Interviewer: How does a small protein grip a sheet of greasy side chains bordered by charged loops? That is the problem this site on lipoprotein LpqN, from Mycolicibacterium brumae, poses for a 64-residue minibinder.

The target is: MTVTQRNRFRNASVLLVGALLIGGCSTNSADPVVDAAPASTCVAPADGDKAWFAVPPIGDDAPRVWLPEVKGWTQRDAPSPDYQILLENKDMAADGTHPMLTITVTELADKPDPSDALKDFVTGMQAKYAEAGGTAPDGVEAQPADVCGLPARRVTYALPLRDEGTLDVLAMSTAMTVGDEVYIVSMGMHSPVGKDEKYRADARRFQNEWRVVVPGEAQN

The starting binder is: MIYVFHLVRKNDDGSYELYMGIANSLEDVKKFAKKVVPDFDDDLIDDDGDEFQLDDDYKIVILN

Designer: All structures and binding effects here are computed, with no experimental test behind them.

Interviewer: True or false: the binder mutations G21I+K35I barely change predicted binding.

Designer: False; it deteriorates sharply. Strand residue G21 only grazes target Y83, while helix residue K35 forms a salt bridge with target D82. Isoleucine cannot keep that bridge, but without a reliable pose, neither mutation can be singled out.

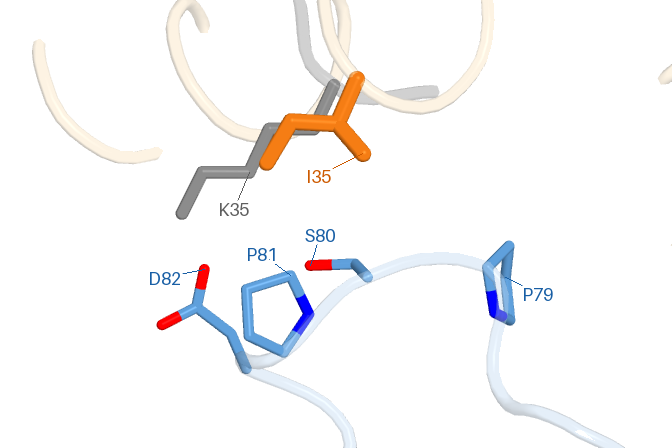
K35I near target P81 and D82, with the old side chain gray, the new one orange and target residues blue. The close-ups each come from a single predicted structure, whose polar contacts are dashed; the discussion ignores those that don't recur across predictions.

Interviewer: With M20S, would the binder be expected to hold more firmly?

Designer: No, far less firmly. M20, on the second strand, rests against target A171. The mutant's placement is uncertain, but small, polar serine probably leaves that greasy surface uncovered.

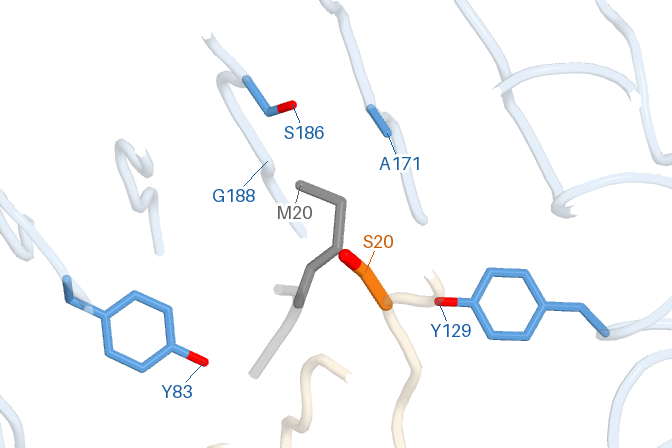
M20S near target Y83, A171 and G188.

Interviewer: Does I2E+D56Q improve predicted binding?

Designer: No, it worsens it, and no dependable pose emerges. In the binder's loops, I2 touches target L108 and D120, and D56 pairs with target R162. Glutamate could repel that aspartate, while glutamine gives up a charge pair.

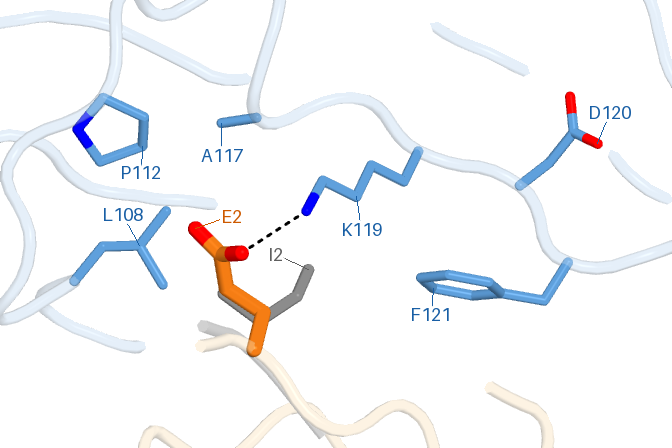
I2E near target L108 and D120.

Interviewer: True or false: Y19R+E51D makes little modelled difference.

Designer: False; binding weakens. Strand residue Y19 hydrogen-bonds to target R76 and lies against P79 and Y83, whereas binder E51 hardly reaches the target. Arginine beside arginine is a plausible problem, though the mutations come together and the pose is unresolved.

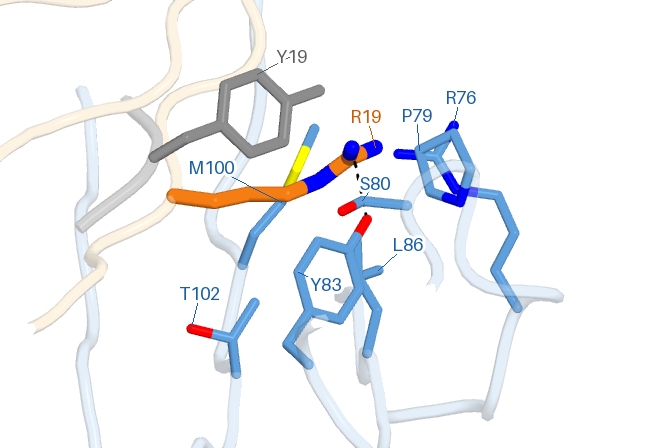
Y19R near target R76, P79 and Y83.

Interviewer: Would G21W give a firmer predicted hold?

Designer: No, a weaker one. Tryptophan merely brushes target D82, and binder Y19 loses its hydrogen bond to target R76. The ring may disturb its neighbors without adding useful packing.

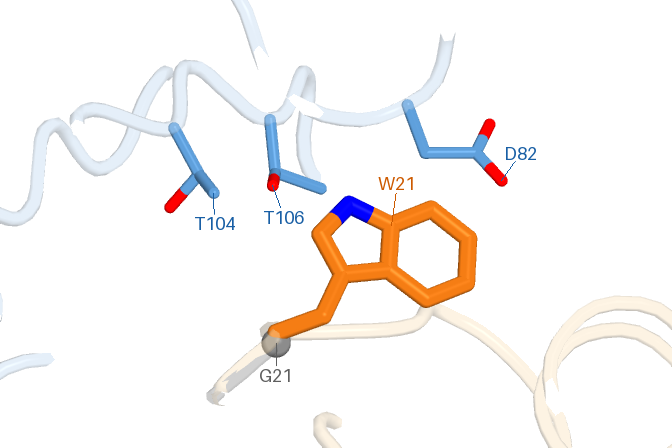
G21W near target D82, T104 and T106.

Interviewer: Does I22V help in the model?

Designer: No, it's roughly neutral. Valine keeps this strand position's backbone hydrogen bond to target T106 and its contact with I184, so a slightly smaller hydrophobic group seems sufficient.

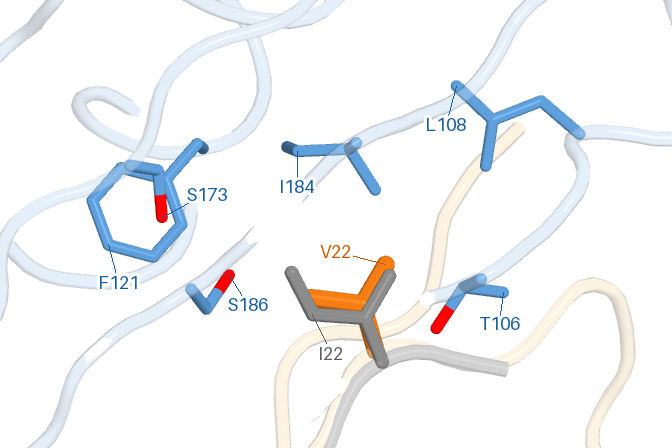
I22V near target T106 and I184.

Interviewer: True or false: E51M leaves predicted binding much the same.

Designer: True. Either side chain on the third strand just skims target A132. Binder Y19 and Q53 lose hydrogen bonds to the target, at no evident cost.

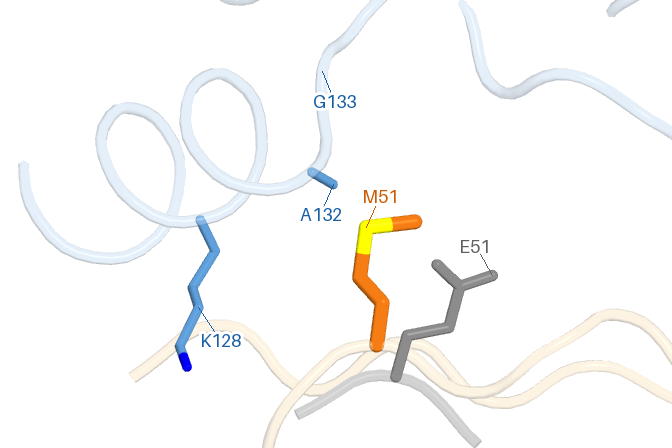
E51M near target K128 and A132.

Interviewer: Would E17Q+Q53N be expected to tighten the grip?

Designer: No, to loosen it. On the binder's strands, E17 forms a salt bridge with target R76, and Q53 hydrogen-bonds to target R162. Removing a charge or shortening the reach could each hurt; the pose is too uncertain to tell.

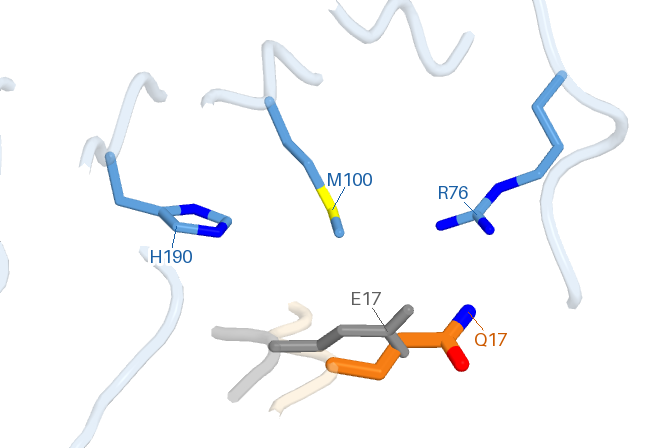
E17Q near target R76 and M100.

Interviewer: Does F32K improve predicted binding?

Designer: Yes, greatly, making it the best design so far. F32, on the helix, lies against target S80, D82 and Y83; lysine keeps only D82. Positive charge may suit that acidic neighbor, although no salt bridge appears. Binder H6 also gains packing with target L159 and V169 while other contacts vanish, so the explanation is incomplete.

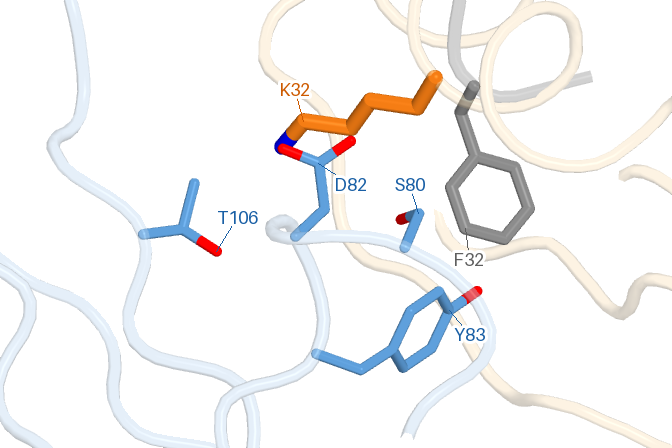
F32K near target S80, D82 and Y83.

Interviewer: True or false: on that new background, K32F+V36Y has little predicted effect.

Designer: False; binding deteriorates, so K32 stays. Phenylalanine regains target Y83. On the same helix, V36 touches target P79, and tyrosine adds hydrogen bonds to P79's backbone and S80. Those additions apparently cannot offset losing lysine, or carry a cost themselves.

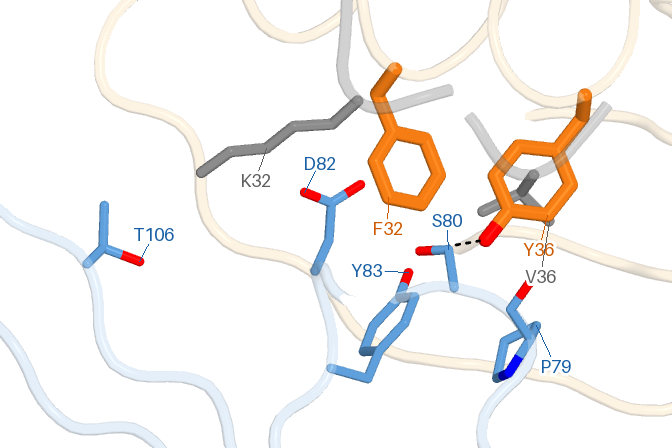
K32F+V36Y near target P79, S80, D82 and Y83.

Interviewer: With L18A+K59Y, should the modelled hold be firmer?

Designer: Yes, and this becomes the best design so far. On the second strand, alanine gives up target L167 but keeps H190, which binder H6 now also hydrogen-bonds to. On the fourth, K59's salt bridge with target E164 gives way to tyrosine lying against R162 and bonding to its backbone. Either mutation could account for the gain.

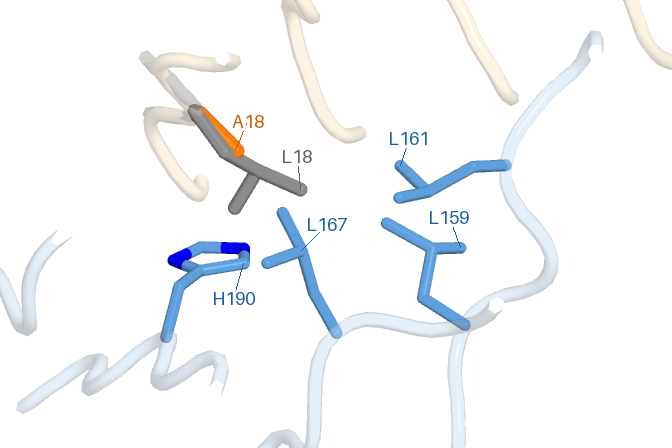
L18A near target L167 and H190.

Interviewer: Building on that, does L7P improve predicted binding?

Designer: No, it makes it far worse. Both residues scarcely touch target Y83, but proline lacks a backbone NH and probably distorts the binder's first strand. Nearby, binder K10 trades target D163 for E164, and binder S15 loses its packing.

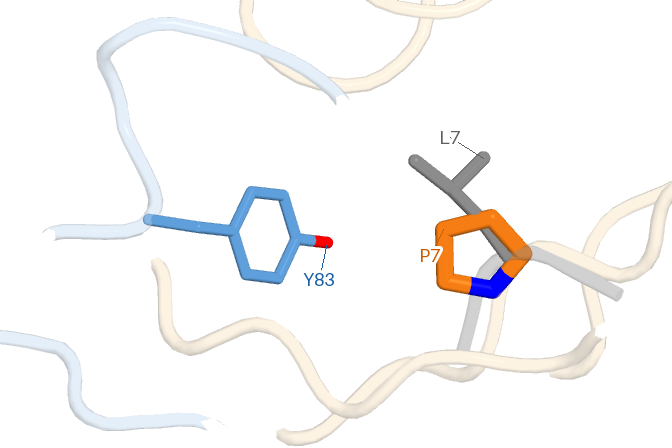
L7P near target Y83.

Interviewer: True or false: I22D+L63K hardly alters computed binding.

Designer: False; it weakens. Binder I22 sits against target T106, F121 and S186; aspartate hydrogen-bonds to the two hydroxyls but loses F121. On the fourth strand, L63 touches target M125, K128 and Y157; lysine drops K128 and bonds to Y129. Burying either charge may cost more than those bonds return.

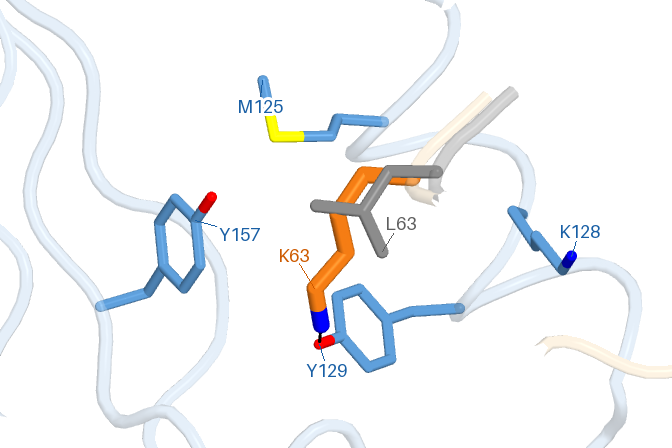
L63K near target M125, K128, Y129 and Y157.

Interviewer: Would D55N+Y58W be predicted to hold more firmly?

Designer: No, about as firmly as before. Neither the loop position 55 nor the strand position 58 makes lasting contact with the target, before or after.

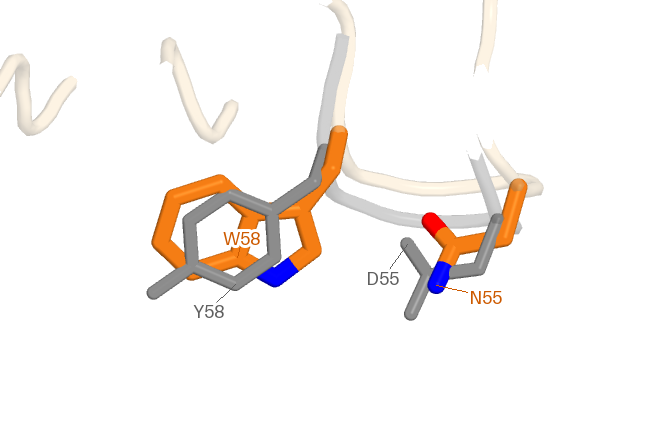
D55N+Y58W, with no target residue close enough to draw.

Interviewer: Does V36Y alone improve predicted binding?

Designer: No, it worsens it, even with binder K32 present. Tyrosine extends valine's contact with target P79 to S80 and Y83, but binder D50 loses its salt bridge to target K128. The larger ring may shift the binder's seating.

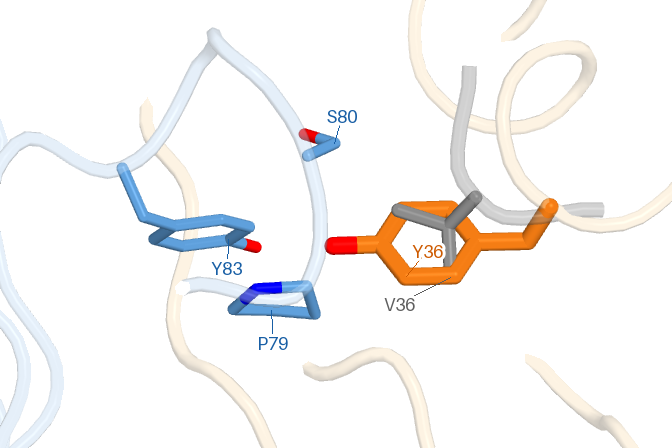
V36Y near target P79, S80 and Y83.

Interviewer: True or false: G21Q+L63M changes predicted binding very little.

Designer: True. Glutamine adds a hydrogen bond to target D82's backbone and contacts with Y83 and T104, so position 21 can accommodate more than glycine. Methionine keeps target M125 and Y157, swapping K128 for Y129. Binder D50's salt bridge disappears, perhaps canceling any gain.

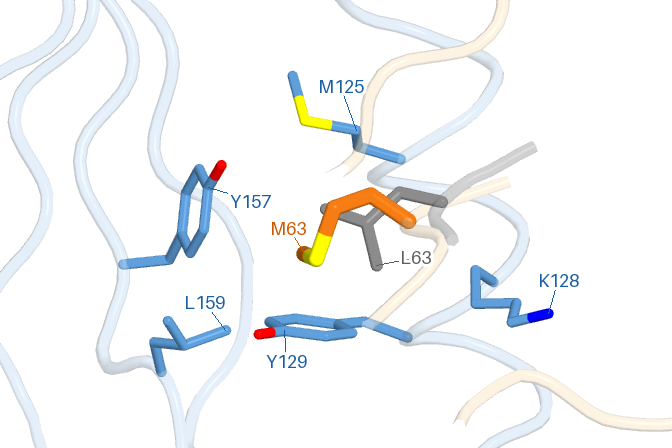
L63M near target M125, Y129 and Y157.

Interviewer: Which design comes out best overall?

Designer: L18A+F32K+K59Y, predicted to bind far better than the start, with a confidently modelled interface.

Its sequence is: MIYVFHLVRKNDDGSYEAYMGIANSLEDVKKKAKKVVPDFDDDLIDDDGDEFQLDDDYYIVILN

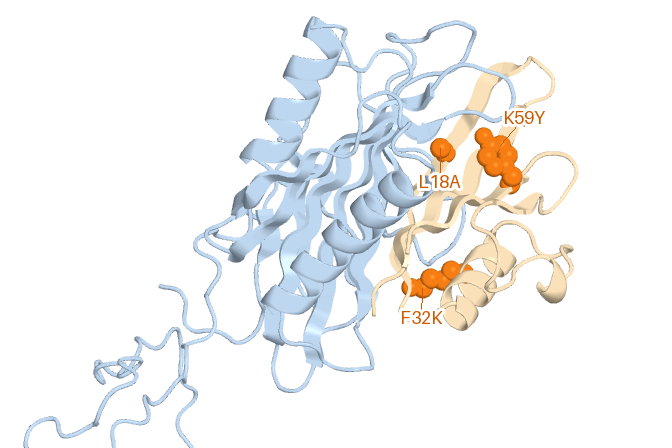
The final complex, with the target pale blue, the binder pale orange and the mutated side chains as orange spheres.

Interviewer: What does this target want from a binder?

Designer: The predictions favor a hydrophobic center: binder M20 against target A171, isoleucine or valine at 22, and I2, V4 and L63 along the target's helical face. Binder H6 reaches target Y157 and H190.

At the rim, they favor complementary partners: binder E17 and Y19 for target R76, K32 and K35 beside target D82, and Q53 for target R162. Alanine at 18 and tyrosine at 59 are supported only as a pair.

They disfavor serine at 20, proline at 7, tryptophan at 21, tyrosine at 36 and, less certainly, charges at 2, 22 or 63. Extra contacts alone do not ensure better predicted binding.